User: The target is a DUF1318 domain-containing protein from a Nitrospirota bacterium: MGGRLEEIDRLRDSGVVGEGNNGLLLNRSNSLSEEERKLIQNENEDRKIVMKGMAKAIVKINGLPDNESNIKQVMPQAIKQFVSVKREKAKSGWWIQDDDGKWYKK

The starting binder is a nanobody: QVQLQQSGGGLVQAGGSLRLSCAASGRTSSILATGWFRQAPGKEREFVGGIIRADGRTTYADSVRGRFTISRDDAKATVYLQMNSLKPEDTAVYYCATLYIVDFTTRISFEIIWGQGTQVTVSS

A model of the two together, with the target as the first chain:
């Protein structure tokens, strides 16, 4: 249980992986092992599920019909809020991608 | 976590106006959207209007469009429902509901929390 999160934190501590401006963990170097790459892929699949769920909840609470068109329209807002939370919770020293695609160290 | 406190209801004559407030406290930076709902006696709760935090976009039910306006004060973490040209059929308990991100240890999830409700009565 805690091992996966510890491994992802280690990758973020070292700067190999950073918080992307799209809500996903992004590879900042070419040094990921196959197992590390799969860990990041699994985390990103979970993040995509959460961001889509956030978009669906926004659609629902704002009285919009629950369909793919409305969900797609609010996805940018869901992503922006998800990114905002990840930036806020990032530890000092972790890498964050700004809105222009540039990396900075928190 | 987020807590909500509603205010502003009461009794008003048809054609009158009321302003409802939904004040959030706690981790208000985690709020994504706020919706207003109402429930008249013997009826299902229905959507009234909502606002998305990120861009301030508002939506309204057809029954209130043009009469009700949602606004916000980010500094006070408060969302308002301005109700003008009130009709007897607007009589209901009004609830605000806020969607927010919950920060559990290993995951990000979201919840909806409801205000306590405020009675609005429009006399003919």

Where do they meet?

Expert: The site is mostly helical: a nonpolar patch around target M54, A57, I58 and I61, the neighboring N62, and a stretch from Q77 to K89. All structures and binding outcomes here come from computation, not measurement. Numbering is sequential along each chain rather than by an antibody scheme, and residues are the binder's unless marked as the target's.

User: What does A97->L + L99->E + F110->L do?

Expert: Predicted affinity is far lower, and no reliable pose emerges. The original residues cover target G53, M54, A57, I58 and I61. Burying glutamate there is probably costly, though the mutations aren't separated.

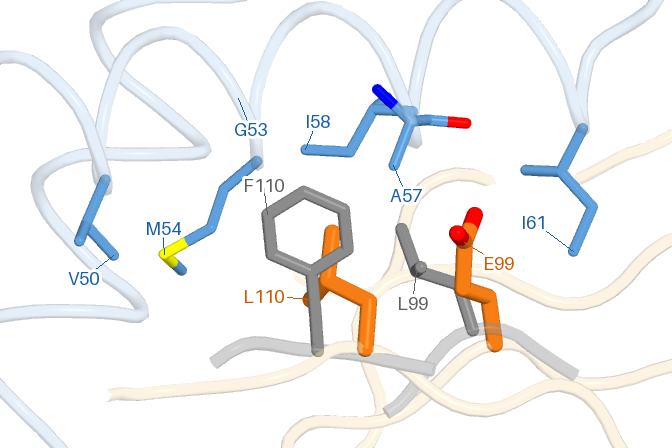
F110->L and L99->E near target M54, A57 and I58, with old side chains gray, new ones orange and target residues blue. These views use one predicted model apiece and draw its polar contacts as dashes; some don't hold up in repeat predictions, and the text doesn't count them.

User: And L32->R + T59->R?

Expert: This variant ranks lower than the start. Unlike leucine, R32 misses target M54, suggesting that a nonpolar residue fits better. R59 keeps the hydrogen bond to target N62's backbone, but binder I51 loses its own bond to that residue.

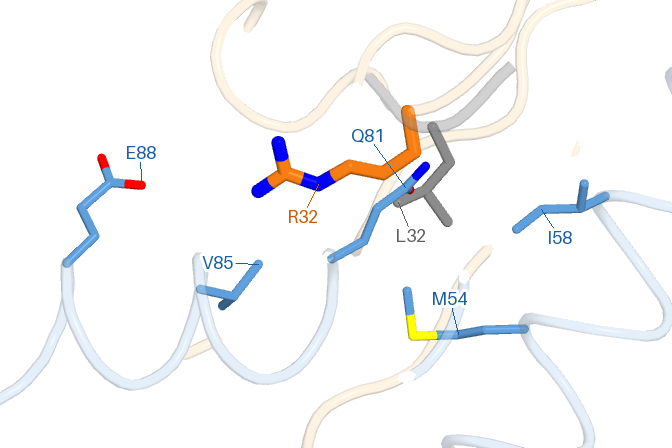
L32->R beside target M54, I58 and Q81.

User: How about G50->P + A54->I?

Expert: It is predicted to destabilize the complex greatly, leaving no trustworthy pose. G50 lies near target N62, and A54 rests on target Q77. Proline may distort the CDR2 backbone.

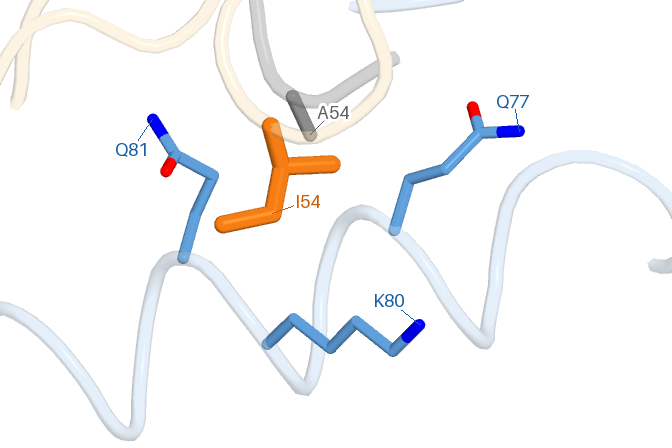
A54->I beside target Q77, K80 and Q81.

User: What about A33->S + D103->E + R107->Y?

Expert: The modelled interface improves, making this the best design so far. S33's added hydroxyl allows a hydrogen bond to target N62. E103 lies against target V85 and K89 but lacks aspartate's salt bridge, while neither residue at 107 makes lasting contact. The new bond may help, but its effect isn't isolated.

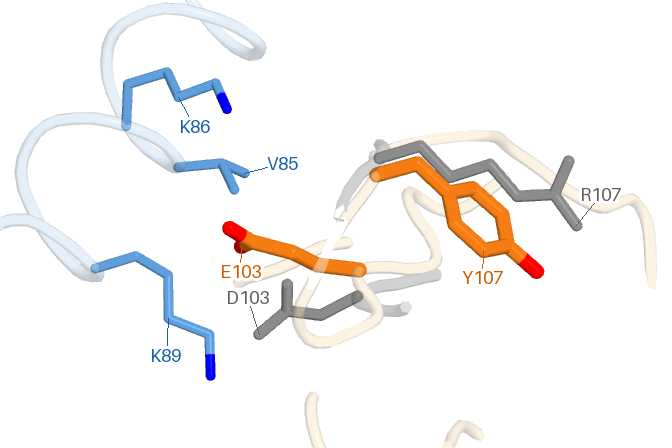
D103->E and R107->Y with target V85, K86 and K89.

User: On that design, T34->I + T59->D?

Expert: It ranks far lower, with no dependable pose. T34 only grazes target I61, whereas T59 hydrogen-bonds to target N62. A carboxylate may be a poor substitute for that hydroxyl.

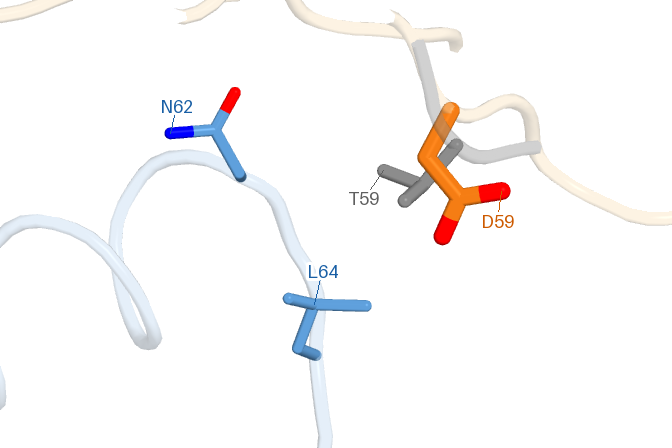
T59->D beside target N62 and L64.

User: What happens with A97->F + I112->V?

Expert: The pair is predicted to diminish binding. Both new residues contact target I61, but binder I101 loses target Q81 and V85. Extra bulk at one end of the interface may disturb the other.

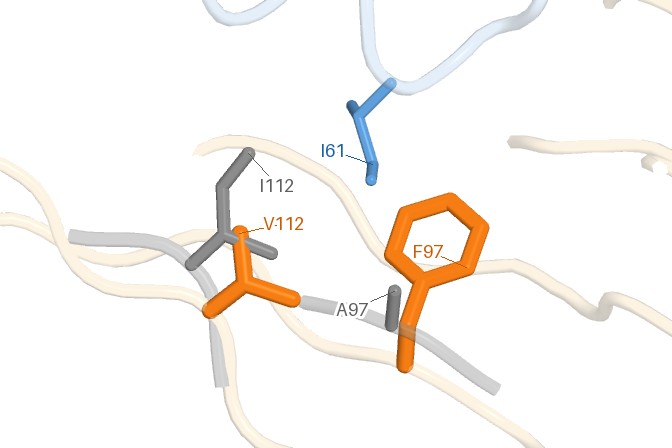
A97->F and I112->V around target I61.

User: And I52->F + D55->Q?

Expert: The modelled interface deteriorates. F52 adds contact with target N62 and V74, but target Q77 loses its hydrogen bond from binder position 55 and its contact with binder A54. The ring's reach apparently doesn't compensate.

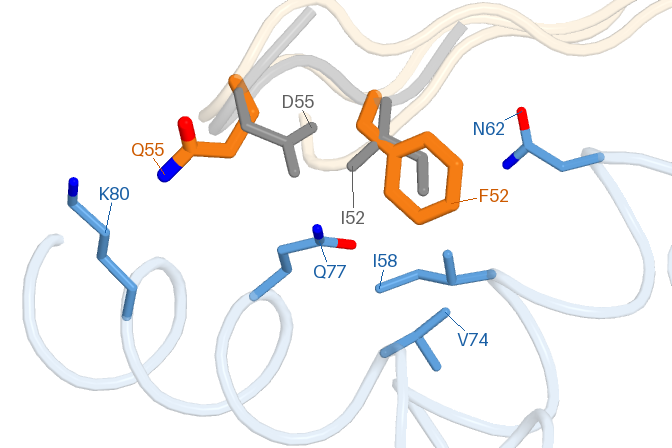
I52->F and D55->Q with target I58, N62, V74 and Q77.

User: How does I52->G + I108->M fare?

Expert: Predicted affinity is much lower. M108 settles against target V50, F82, V85 and K86, but glycine removes the side chain spanning target I58 and Q77. Binder A54 and D55 also lose their interactions with target Q77, so I52 probably anchors CDR2.

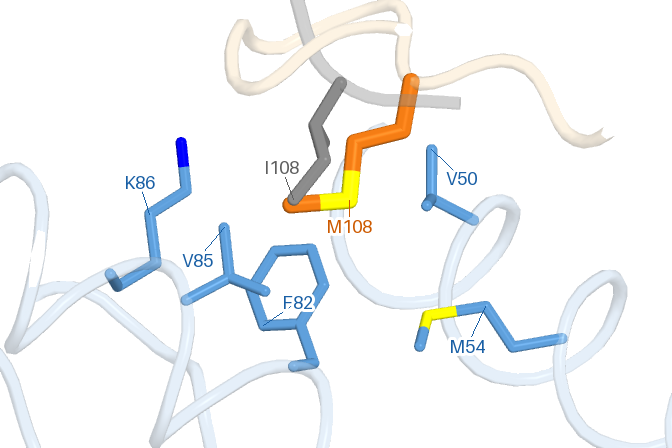
I108->M among target V50, F82, V85 and K86.

User: What about I31->L + T59->I?

Expert: This is predicted to diminish binding sharply. Position 31 only brushes target Q81 either way. I59 touches target N62 and L64 but cannot make threonine's hydrogen bonds, the likelier cause.

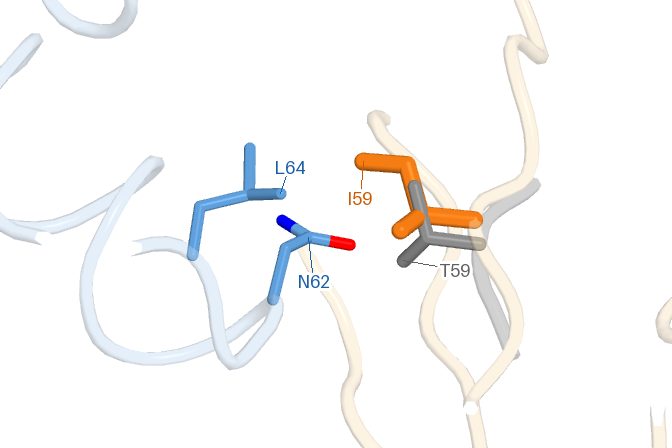
T59->I beside target N62 and L64.

User: And S30->Y + I108->T?

Expert: It ranks higher and becomes the best design so far. Y30's ring reaches target V85, where serine only skimmed target Q81. T108 replaces loose nonpolar contacts with packing against target F82 and a hydrogen bond to target K86, which also pairs with binder E103. Either mutation could be responsible.

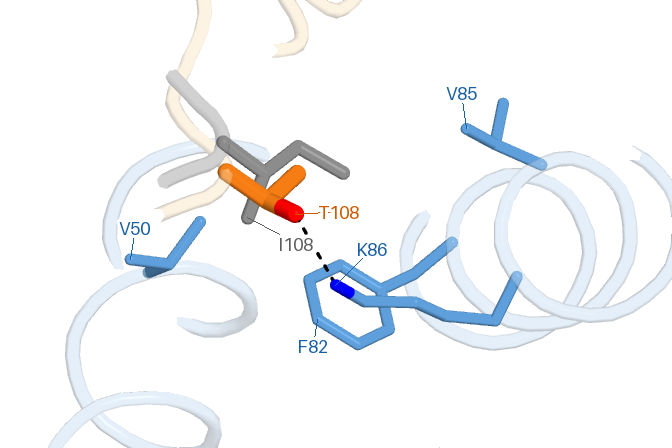
I108->T near target F82, V85 and K86.

User: What does S29->G + S33->M + I51->M do?

Expert: Predicted affinity is far lower, without a credible pose. Beforehand, S29's backbone bonds to target Q81, while S33 and the I51 backbone bond to target N62. Methionine at 33 removes the hydroxyl and may crowd that spot.

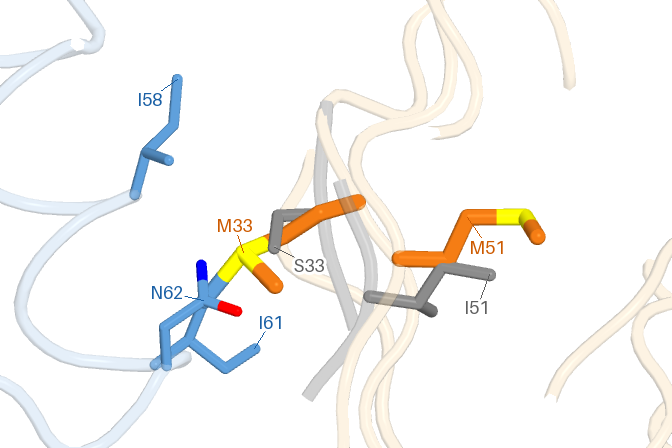
S33->M and I51->M with target I58, I61 and N62.

User: How about I52->L + T108->I?

Expert: This variant ranks much lower. L52 still meets target I58 and Q77, but target K86 loses both its hydrogen bond to binder position 108 and its salt bridge to binder E103. Those losses may matter, as may leucine's different branching.

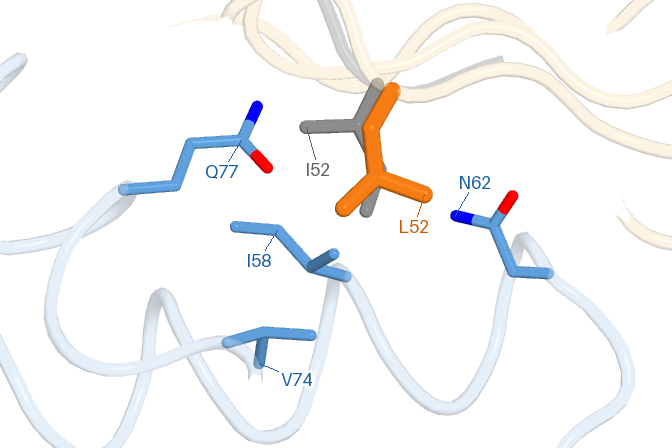
I52->L beside target I58 and Q77.

User: And A54->L + T106->G?

Expert: The pair is predicted to boost binding and joins the best design so far. The longer L54 contacts target K80 and Q81 in place of target Q77. Position 106 trades a glancing contact with target L5 for a backbone hydrogen bond to target K86, perhaps through glycine's flexibility. Binder Y30 and R53 gain hydrogen bonds to target E88 and Q81, respectively.

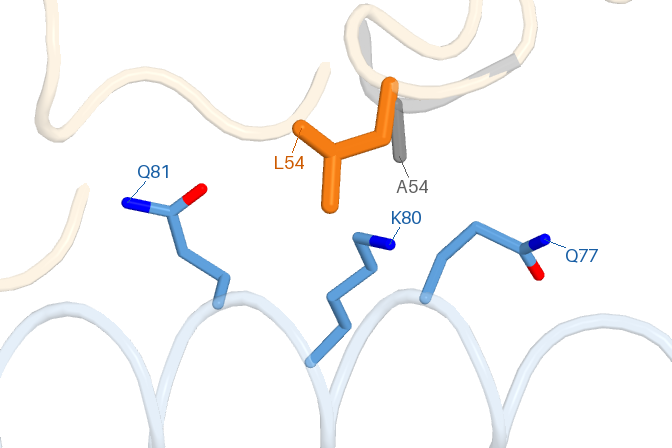
A54->L beside target Q77, K80 and Q81.

User: What about T105->G + S109->D + F110->Y?

Expert: Predicted affinity is about the same, so these mutations aren't kept. Positions 105 and 109 remain peripheral, and Y110 covers target G53, M54 and A57 as phenylalanine does. Either ring seems to serve.

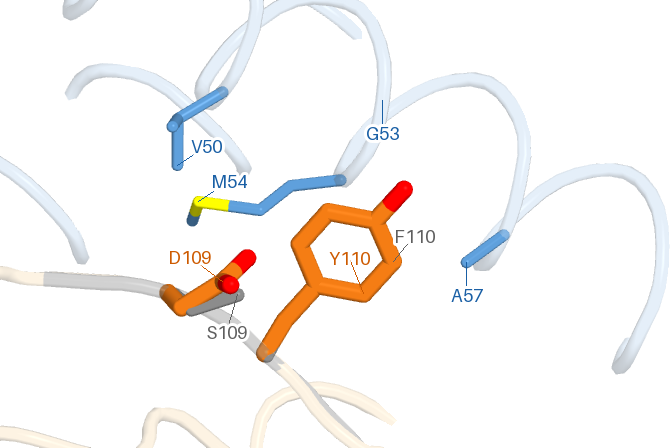
F110->Y and S109->D with target V50, G53, M54 and A57.

User: How does G50->L + L54->W fare?

Expert: It is predicted to destabilize the complex severely, and the pose is uncertain. G50 lies near target I61 and N62, possibly without room for a side chain. Tryptophan might also fit poorly where L54 meets target K80 and Q81.

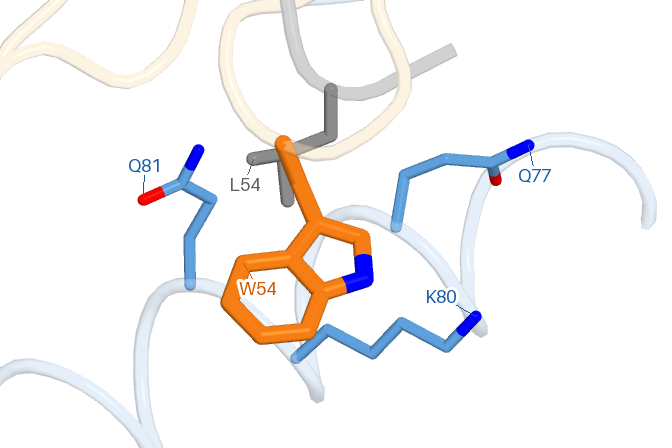
L54->W beside target Q77, K80 and Q81.

User: And D55->S + T108->V?

Expert: It ranks about level, leaving the best design so far unchanged. S55 still contacts target Q77, and V108 touches target F82 and K86 without threonine's hydrogen bond. That bond may be dispensable, or offset by a new one between binder R57 and target Q73.

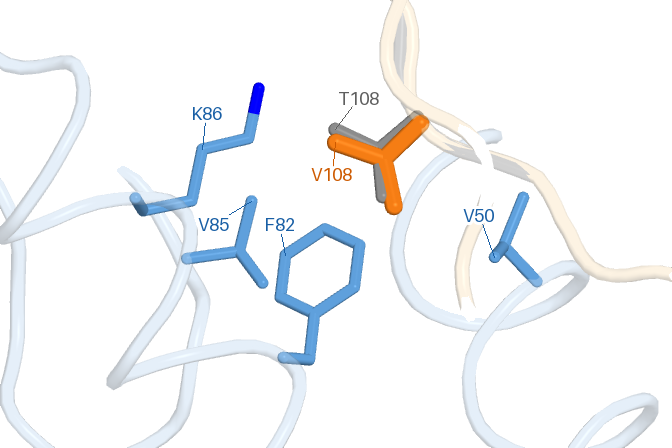
T108->V near target F82, V85 and K86.

User: What happens with Y30->Q + I31->E?

Expert: Predicted affinity is lower. Q30 retains target V85 but loses tyrosine's packing and hydrogen bond with target E88. E31 stays marginal beside target Q81, so the missing tyrosine is the more plausible cause.

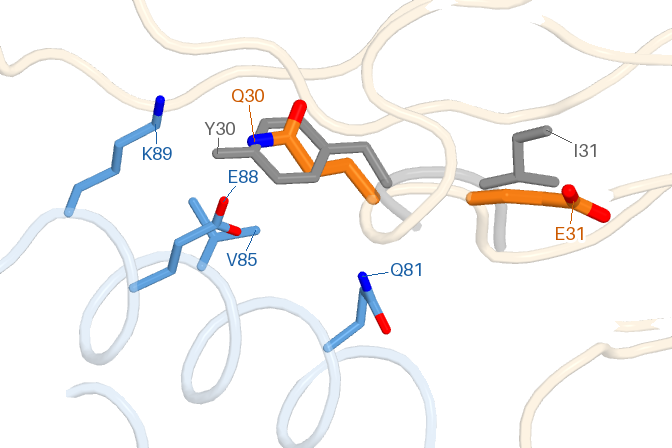
Y30->Q and I31->E with target Q81, V85 and E88.

User: How about I101->W + E103->D?

Expert: The modelled interface deteriorates greatly. W101 adds target V50 and F82, while D103 leaves target V85 and moves its salt bridge from target K89 to K86. Binder S29 and R53 lose their bonds to target Q81, although binder I31 gains one. Tryptophan may displace the neighboring loops.

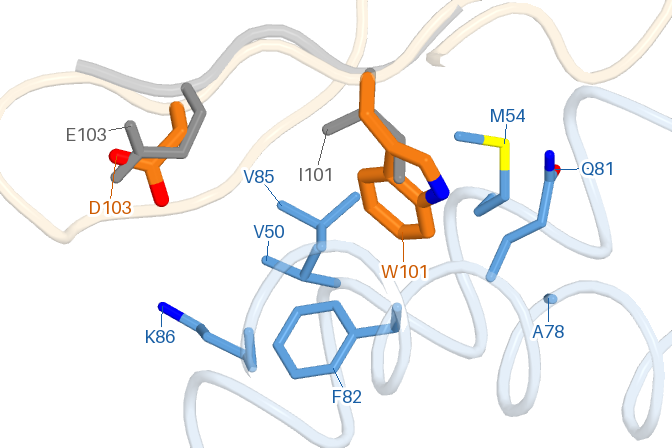
I101->W and E103->D with target M54, Q81, F82, K86 and K89.

User: And G35->Y + G50->L + L54->N?

Expert: It ranks far lower, and the binder shifts position. Y35 presses against target I61, N54 moves from target K80 and Q81 to target S84, and Y30 loses target V85. Replacing the glycines with bulky residues plausibly forces the move.

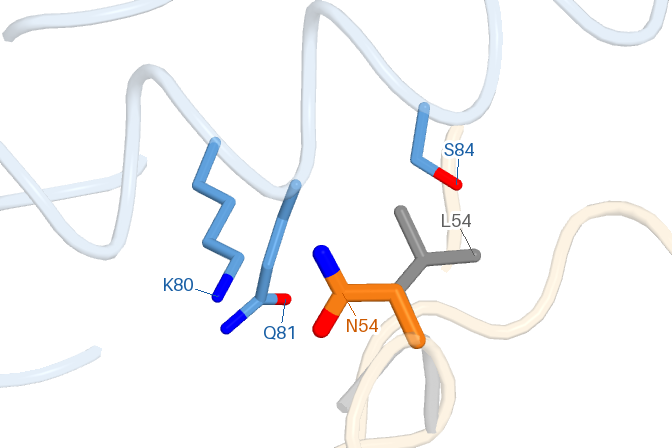
L54->N with target K80, Q81 and S84, the old binder overlaid on the new pose.

User: Which design is best overall?

Expert: The one carrying S30->Y + A33->S + A54->L + D103->E + T106->G + R107->Y + I108->T. It ranks far higher than the start, with a confidently predicted interface: QVQLQQSGGGLVQAGGSLRLSCAASGRTSYILSTGWFRQAPGKEREFVGGIIRLDGRTTYADSVRGRFTISRDDAKATVYLQMNSLKPEDTAVYYCATLYIVEFTGYTSFEIIWGQGTQVTVSS

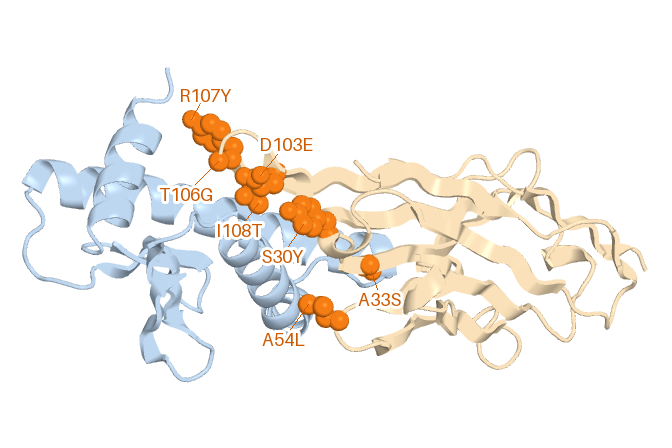
The final complex, with the target pale blue, the binder pale orange and side chains that differ from the start as orange spheres.

User: What does this target want from a binder?

Expert: The predictions favor nonpolar cover over target M54, A57, I58 and I61, supplied by binder L32, F37, I52, A97, L99, I101 and an aromatic ring at 110. They also favor hydrogen bonding around target N62, with small hydroxyl residues at binder 33 and 59.

Along target K80 to K89, the preferred binder has tyrosine at 30, leucine at 54, glutamate at 103, glycine at 106 and a compact threonine or valine at 108.

Because mutations come in groups, individual preferences remain inferences. The predictions argue against charge at 32 or 99, replacing G50 or I52, and large rings at 35, 97 or 101, even where they add contacts.